# Mutating a minibinder against an HNH nuclease domain-containing protein

The target is an HNH nuclease domain-containing protein, or possibly one domain of it: MNIFVTDPSPTVSAQSLPDKHIVKMPLESCQMLAIVCSEKWGHGYGKLHKKDGTAYFTDKGAFRNHPCTIWANESNINAWWLVAHAMALCQEYTHRYGKVHSCEKAVLEAGHIIPFTLERPKSFAFAGPDEFKYDTSIDIFTAYKYYIKSKPWVSSNYLRDPSRKPSWV

The starting design is a 78-residue minibinder: SEEEKEEKIYKILLKAMKEVVKEKKKEGLDDEDIYDAADEAGKKLVGDLIDDEEFYSISLKVLAKLMDKIKGEDDDDD

Co-folded model of the target and the binder:
């Protein structure tokens, strides 16, 4: 469960991710957004629905205490950044895999019910190892770059479009 | 049916991933690395039966359930 914020731009952050994350991260973003939109755990913006029309189940509040979910729930500014990021992930999935991600419907729905803003987040959550989290010599974008780079499988996981591999992997 | 196949895969993953979560917690990994290890183990078991998007969709449901089951042990509401 994460939001790999390697750049202030939600699009740049999405486009630099390895192939595995492009498949997986839209699902995690929708789970966080479902909590943010829920009456019980979030702002009551409404229910999100899966591709098959069934609602996201939020009654148990799974992942509500995850640092990235807390961050997304702090404001519509943070929630909207996550919507923009999740849309960019779905667009990148279509680019790399040639099909529409099953989450794209729910991400579009979140974009319609979360209050729009052009404001940018003042901060981001870091959900990674303590060695990067508490390193005061680096910013959060660098911390996420180091975290992604620390995974030994990442450098070889830009097979769908090798031009997406960033210089810092 | 597709529904019966998904349910069988869910049950297989629930059992296997629960054991990986317990094992990796004893090793002192952080939560994200624990879930990544659980995902990789699950993908080895069922990855040939479904595509990656379907796998991660079912896996996320399993991880949500596992957090509910261990809630009283770990107090993950805090």
């Amino acid at each position: 469960m994460n939001i790999f914020v390697t750049d202030p731009s939600p699009t740049v952050s999405a486009q630099s991710l390895p192939d595995k994350h492009i498949v997986k991260m839209p699902l995690e973003s929708c789970q966080m957004l479902a909590i943010v939109c829920s009456e019980k755990w979030g702002h009551g913006y409404g229910k999100l629905h899966k591709k098959d029309g069934t609602a996201y189940f939020t009654d148990k509040g799974a992942f509500r205490n995850h640092p990235c979910t807390i961050w997304a729930n702090e404001s519509n500014i943070n929630a909207w950044w996550l919507v923009a990021h999740a849309m960019a992930l779905c667009q990148e999935y279509t680019h790399r895999y040639g099909k529409v991600h099953s989450c794209e419907k729910a991400v579009l729905e979140a974009g319609h019910i979360i209050p729009f803003t052009l404001e940018r987040p003042k901060s981001f959550a870091f959900a990674g190892p303590d060695e990067f989290k508490y390193d005061t010599s680096i910013d959060i974008f660098t911390a996420y770059k180091y975290y992604i780079k620390s995974k030994p499988w990442v450098s070889s996981n830009y097979l769908r479009d090798p031009s997406r591999k960033p210089s810092w992997v | 049916s597709e529904e019966e196949k998904e349910e069988k895969i869910y049950k297989i993953l629930l059992k296997a991933m629960k054991e990986v979560v317990k094992e990796k917690k004893k090793e002192g990994l952080d939560d994200e690395d624990i879930y990544d290890a659980a995902d990789e183990a699950g993908k080895k078991l069922v990855g040939d039966l479904i595509d990656d998007e379907e796998f991660y969709s079912i896996s996320l449901k399993v991880l949500a359930k596992l957090m509910d089951k261990i809630k009283g042990e770990d107090d993950d509401d805090d």

The site is rich in lysine. Acidic side chains on the binder's second helix pair with target Lys20, Lys24 and Lys151, while its third helix lies across target Val23, Leu27 and Phe63. All structures and binding outcomes here are predictions from modeled complexes, not measurements.

Each mutant is built from and compared with the baseline, the best design so far.

## Aspartate in place of Glu53

Glu53, on the binder's third helix, hydrogen-bonds to target Tyr93 and Ser102 and rests against target His101. If it becomes aspartate, the binder is predicted to bind less strongly.

Asp53 still bonds to the backbone of target Ser102 but loses the side-chain hydrogen bonds. The charge is the same, so shorter reach is the likely cause. Glu53 stays.

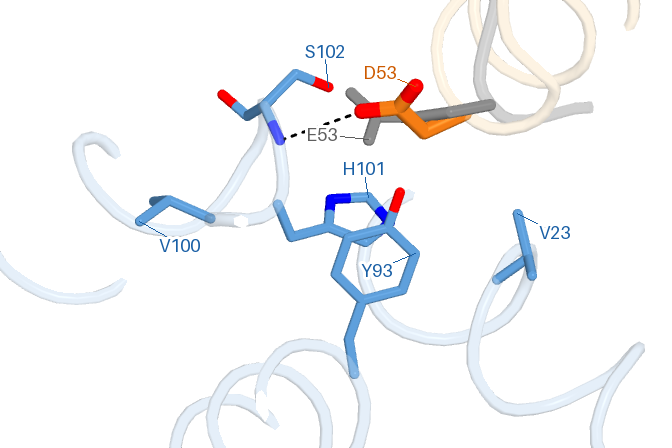
Aspartate (orange) in place of Glu53 (gray), with target residues including Tyr93, His101 and Ser102 in blue. Throughout, dashed lines are the polar contacts of just the one model drawn; the discussion ignores those that don't recur across predictions.

## Isoleucine in place of Met67

Met67, in a binder loop, only grazes target Phe63. Isoleucine here is expected to leave the complex about as stable as before.

Ile67 sits more fully against that ring, apparently to little effect, and is not kept.

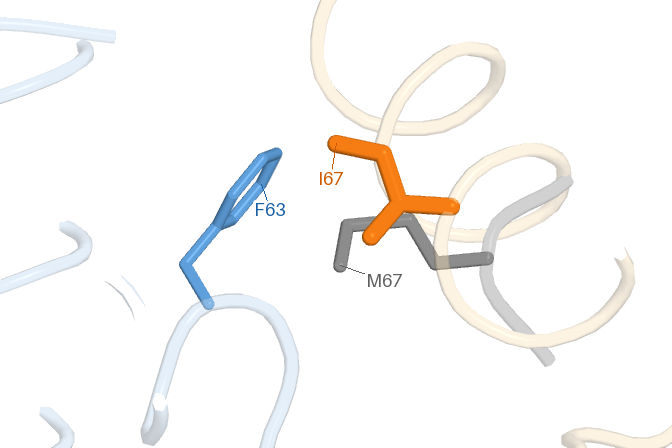
Isoleucine in place of Met67, beside target Phe63.

## Methionine in place of Tyr35, glutamate in place of Asp68

Tyr35, on the binder's second helix, has no lasting target contact, and Asp68, on the fourth, brushes target Lys60. They change to methionine and glutamate, and the predicted outcome is an improvement.

Met35 nestles against target Met1 and Phe63, while Glu68 meets target Ala62 and hydrogen-bonds to the backbone of target Phe63. Flexible methionine plausibly suits this greasy patch, and glutamate reaches farther than aspartate, but neither can be credited separately. Both join the baseline.

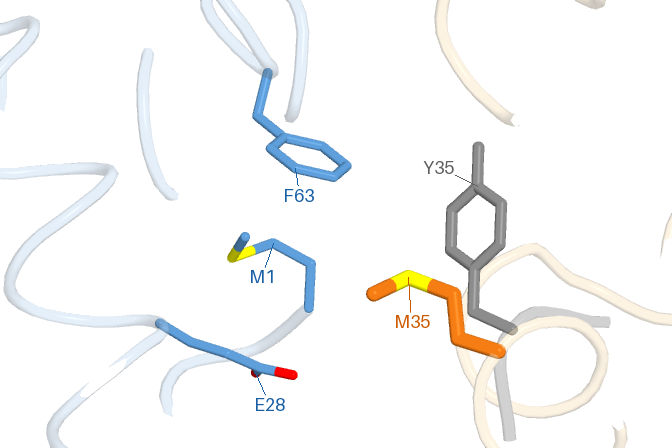
Methionine in place of Tyr35, with target Met1, Glu28 and Phe63.

## Phenylalanine in place of Leu60

Leu60, on the binder's third helix, sits against target Leu27, Glu28 and Phe63. Engineered into the baseline, phenylalanine loosens predicted binding.

The ring keeps those neighbors and adds target Met1 and Gln31. Touching more need not mean fitting better, and it may crowd the spot. Leu60 stays.

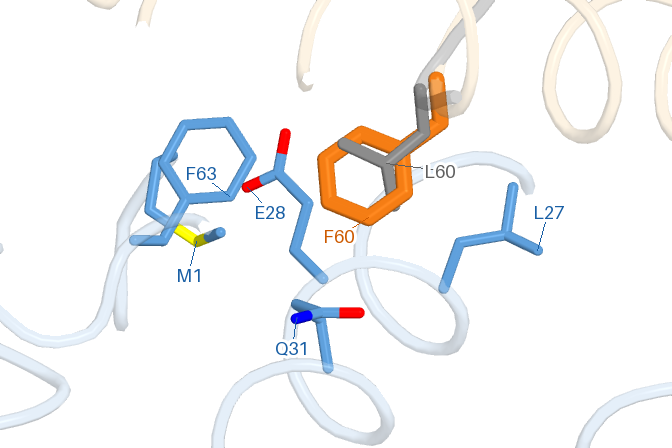
Phenylalanine in place of Leu60, among target Met1, Leu27, Glu28, Gln31 and Phe63.

## Tryptophan in place of Tyr56

On the same helix, binder Tyr56 lies on target Lys20, Val23 and Lys24. With tryptophan there, modeled association is disfavored relative to the baseline.

Trp56 trades target Lys20 for Leu27, and binder Asp51 loses its salt bridge to target Lys99. The larger ring may nudge its neighbors out of position, and it is dropped.

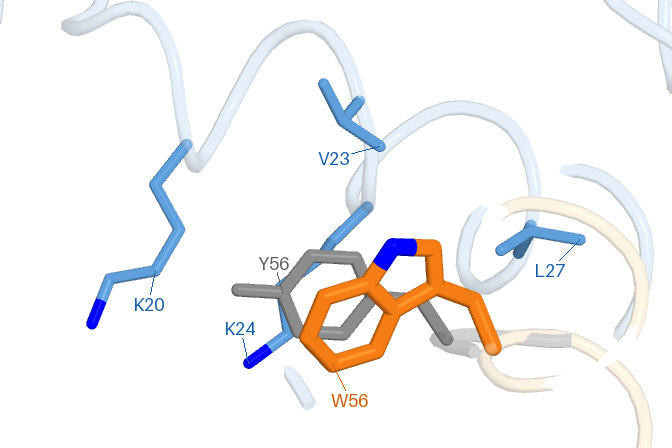
Tryptophan in place of Tyr56, with target Lys20, Val23, Lys24 and Leu27.

## Glutamine in place of Tyr56

If the tyrosine covering target Lys20, Val23 and Lys24 becomes glutamine instead, the binder is predicted to bind far less strongly.

Gln56 merely skims target Val23 and Leu27. Valine and the hydrocarbon stems of lysines offer a nonpolar surface, which a ring probably covers much better than a small amide. Tyr56 stays.

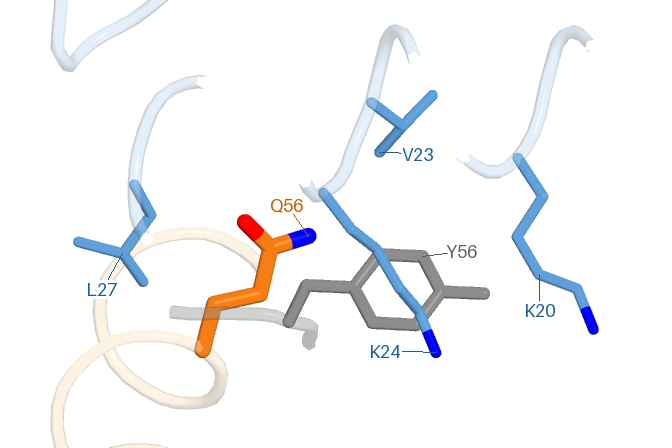
Glutamine in place of Tyr56, with target Lys20, Val23, Lys24 and Leu27.

## Histidine in place of Asp30

Asp30, in the loop before the binder's second helix, hydrogen-bonds to target Tyr147. Histidine here is expected to strengthen the complex.

His30 lies along target Ala127, Gly128 and Pro129 and hydrogen-bonds to the glycine's backbone, while binder Asp33 takes over the bond to target Tyr147. A flat, polar ring seems to suit this loop. His30 joins the baseline.

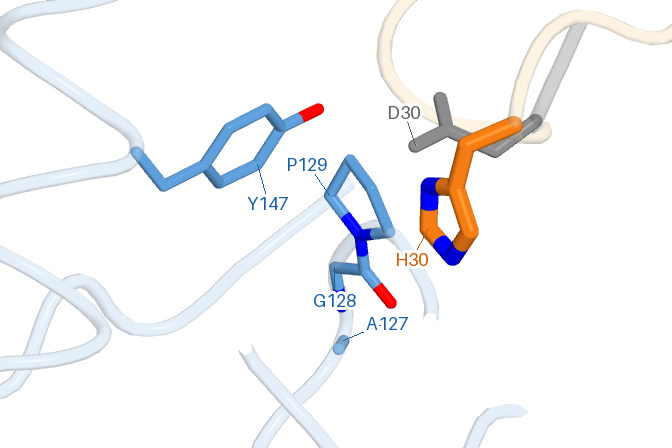
Histidine in place of Asp30, with target Ala127, Gly128, Pro129 and Tyr147.

## Tyrosine in place of Asp33

Besides bonding to target Tyr147, Asp33 on the binder's second helix forms a salt bridge with target Lys151. It changes to tyrosine, and the computed outcome is a decline.

Tyr33 touches target Pro129 and Tyr147 and hydrogen-bonds to target Ser150, which probably fails to repay the lost charge pair. Asp33 stays.

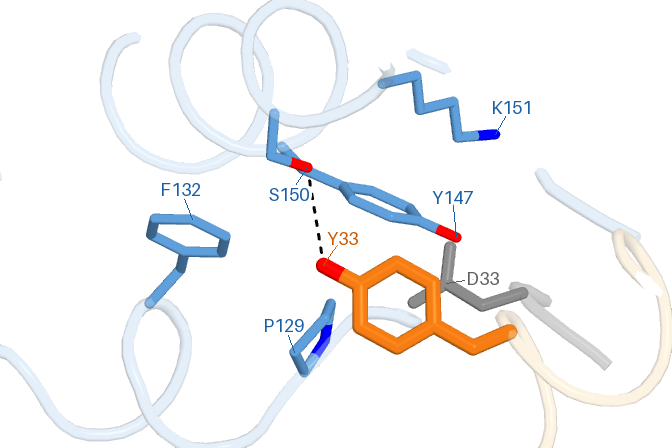
Tyrosine in place of Asp33, near target Pro129, Tyr147, Ser150 and Lys151.

## Alanine in place of Ser57, glycine in place of Glu73

Ser57, on the binder's third helix, grazes target Leu27, and Glu73, on the fourth, leans on target Asn65. Built into the baseline together, alanine and glycine roughly preserve predicted binding.

Ala57 keeps the faint contact, while Gly73 has no stable partner. Neither original side chain seems essential, and the baseline stands.

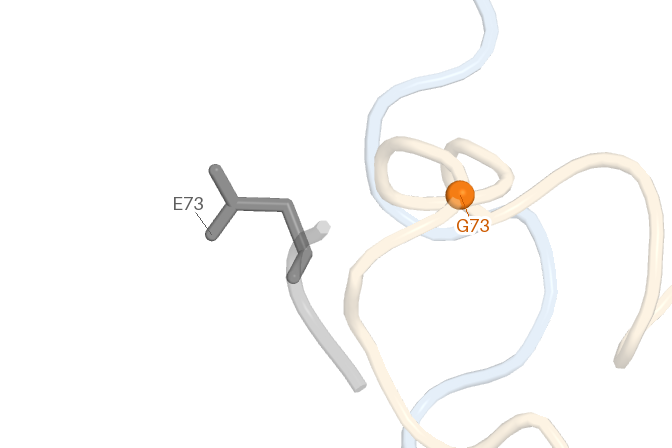
Glycine in place of Glu73, with the old binder overlaid on the new pose.

## Valine in place of Leu60, glutamate in place of Lys61

Binder Leu60 contacts target Leu27, Glu28 and Phe63, and binder Lys61 sits near another positive charge, target Lys50. With valine and glutamate there, modeled association is less favorable than the baseline's.

Glu61 pairs with target Lys50 and hydrogen-bonds to target Gln31, but Val60 touches only that glutamine. Lost nonpolar packing may outweigh the better charge match, though the effects are not separated. Neither mutation is kept.

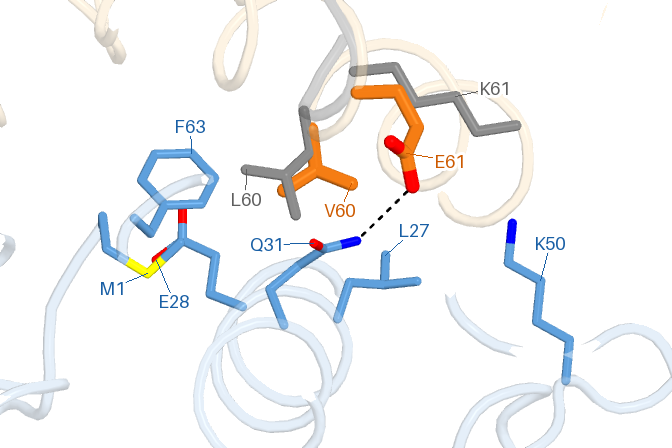
Valine and glutamate in place of Leu60 and Lys61, near target Leu27, Gln31, Lys50 and Phe63.

## Aspartate in place of His30, serine in place of Glu73

Binder His30 covers the target loop from Ala127 to Pro129, and binder Glu73 touches target Asn65. If they become aspartate and serine, predicted binding is weaker.

Asp30 leaves the loop and reclaims target Tyr147 from binder Asp33, while Ser73 finds no regular partner. Undoing the histidine's gain is the likely cost. The baseline stands.

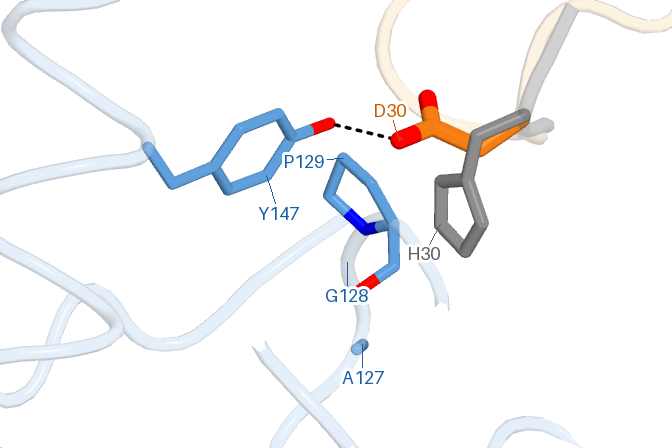
Aspartate in place of His30, with target Ala127, Gly128, Pro129 and Tyr147.

## Aspartate in place of Glu73

This mutation shortens the binder side chain resting on target Asn65. It is expected to leave binding essentially unchanged.

Asp73 loses the contact, suggesting it is worth little. The baseline keeps Glu73.

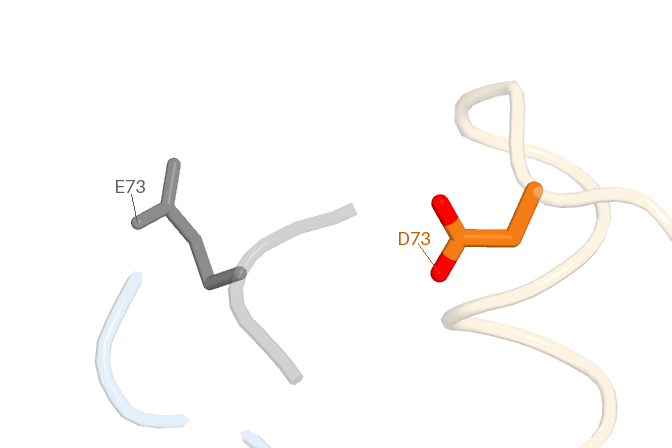
Aspartate in place of Glu73, with the old binder superimposed on the new pose.

## Methionine in place of Glu73

The same glutamate beside target Asn65 changes to uncharged methionine. The predicted outcome is no appreciable change.

Met73 does not settle on the target either, so charge here appears unimportant. It is not carried forward.

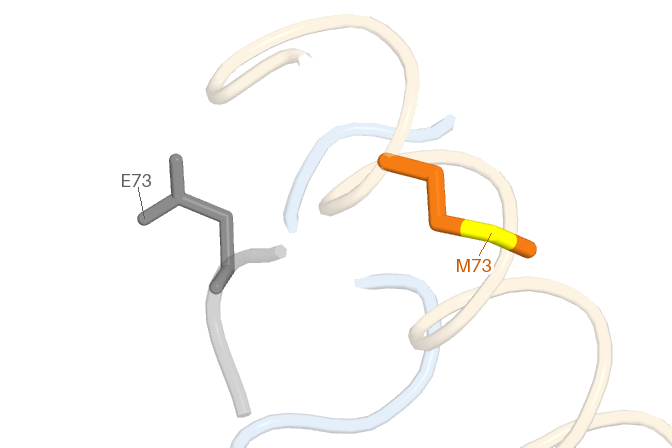
Methionine in place of Glu73, with the old binder aligned to the new pose.

## Phenylalanine in place of His30

Binder His30 touches target Ala127 through Pro129 and bonds to that loop's backbone. Engineered into the baseline, phenylalanine loosens modeled binding.

Phe30 still meets target Ala127 and Gly128 but loses the proline contact and the hydrogen bond. Histidine's polar nitrogens and smaller ring probably matter, and His30 stays.

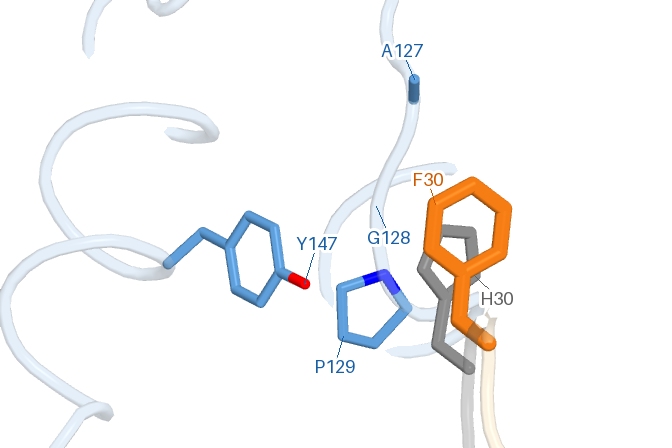
Phenylalanine in place of His30, with target Ala127, Gly128, Pro129 and Tyr147.

## Glutamine in place of Asp36

Asp36, on the binder's second helix, forms salt bridges with target Lys24 and Lys151. For the glutamine mutant, predicted association is strongly disfavored relative to the baseline.

Gln36 has no persistent contact, and the binder docks differently. A negative charge between these lysines likely anchors the whole arrangement. Asp36 stays.

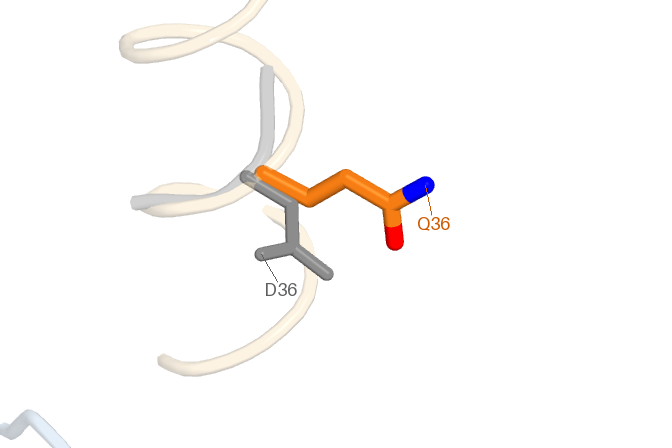
Glutamine in place of Asp36, with the old binder overlaid on the mutant.

## Aspartate in place of His30, glycine in place of Glu73

Binder His30 lies on the target loop around Gly128, and binder Glu73 on target Asn65. If they become aspartate and glycine, the binder is predicted to bind far less strongly.

Asp30 again swaps the loop for target Tyr147, and Gly73 holds nothing. Losing histidine probably drives the decline, but the contacts do not explain why it is steeper than with Ser73. Both mutations are dropped.

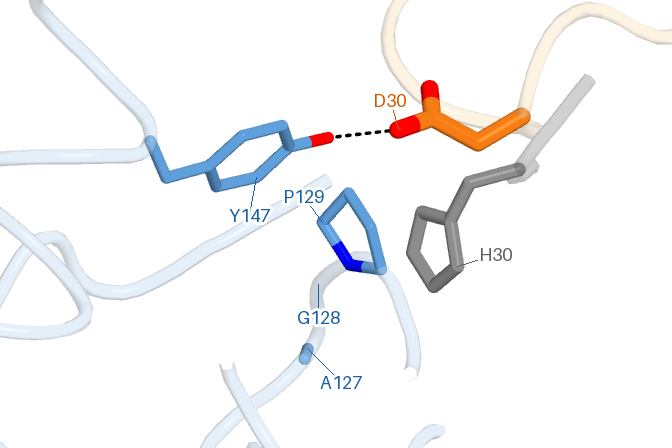
Aspartate in place of His30, near target Ala127, Gly128, Pro129 and Tyr147.

## What this target wants

The best design carries His30, Met35 and Glu68, and is predicted to bind far better than the start: SEEEKEEKIYKILLKAMKEVVKEKKKEGLHDEDIMDAADEAGKKLVGDLIDDEEFYSISLKVLAKLMEKIKGEDDDDD

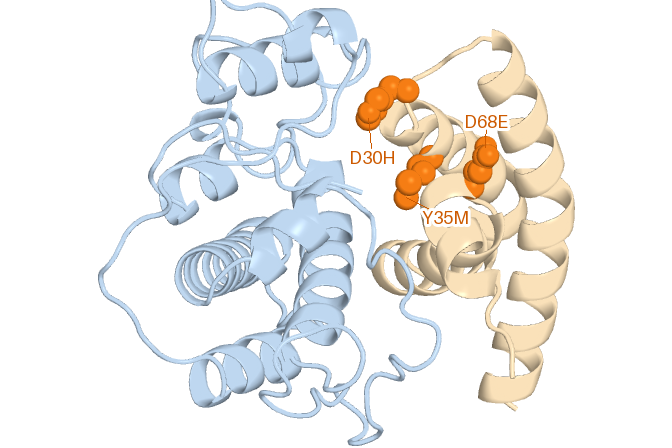
The final complex, with the target pale blue, the binder pale orange and the mutated side chains as orange spheres.

In this confidently modeled interface, the predictions favor acids facing target Lys24 and Lys151, especially binder Asp36, supported by Asp33. They also favor glutamate at binder position 53, long enough to bond with target Tyr93 and Ser102, and histidine at 30 against the target's Gly128 loop.

On the nonpolar surface, they favor well-matched sizes: binder Tyr56 over target Val23, and binder Leu60 against target Leu27 and Phe63. Binder Met35 and Glu68 are favored as a pair, although only the methionine remains a clear contact in the final model. Binder position 73 is largely tolerant while His30 is present.

The predictions argue against neutralizing binder Asp33 or Asp36, shortening Glu53, giving up His30's polar ring, or going either larger or smaller at 56 and 60.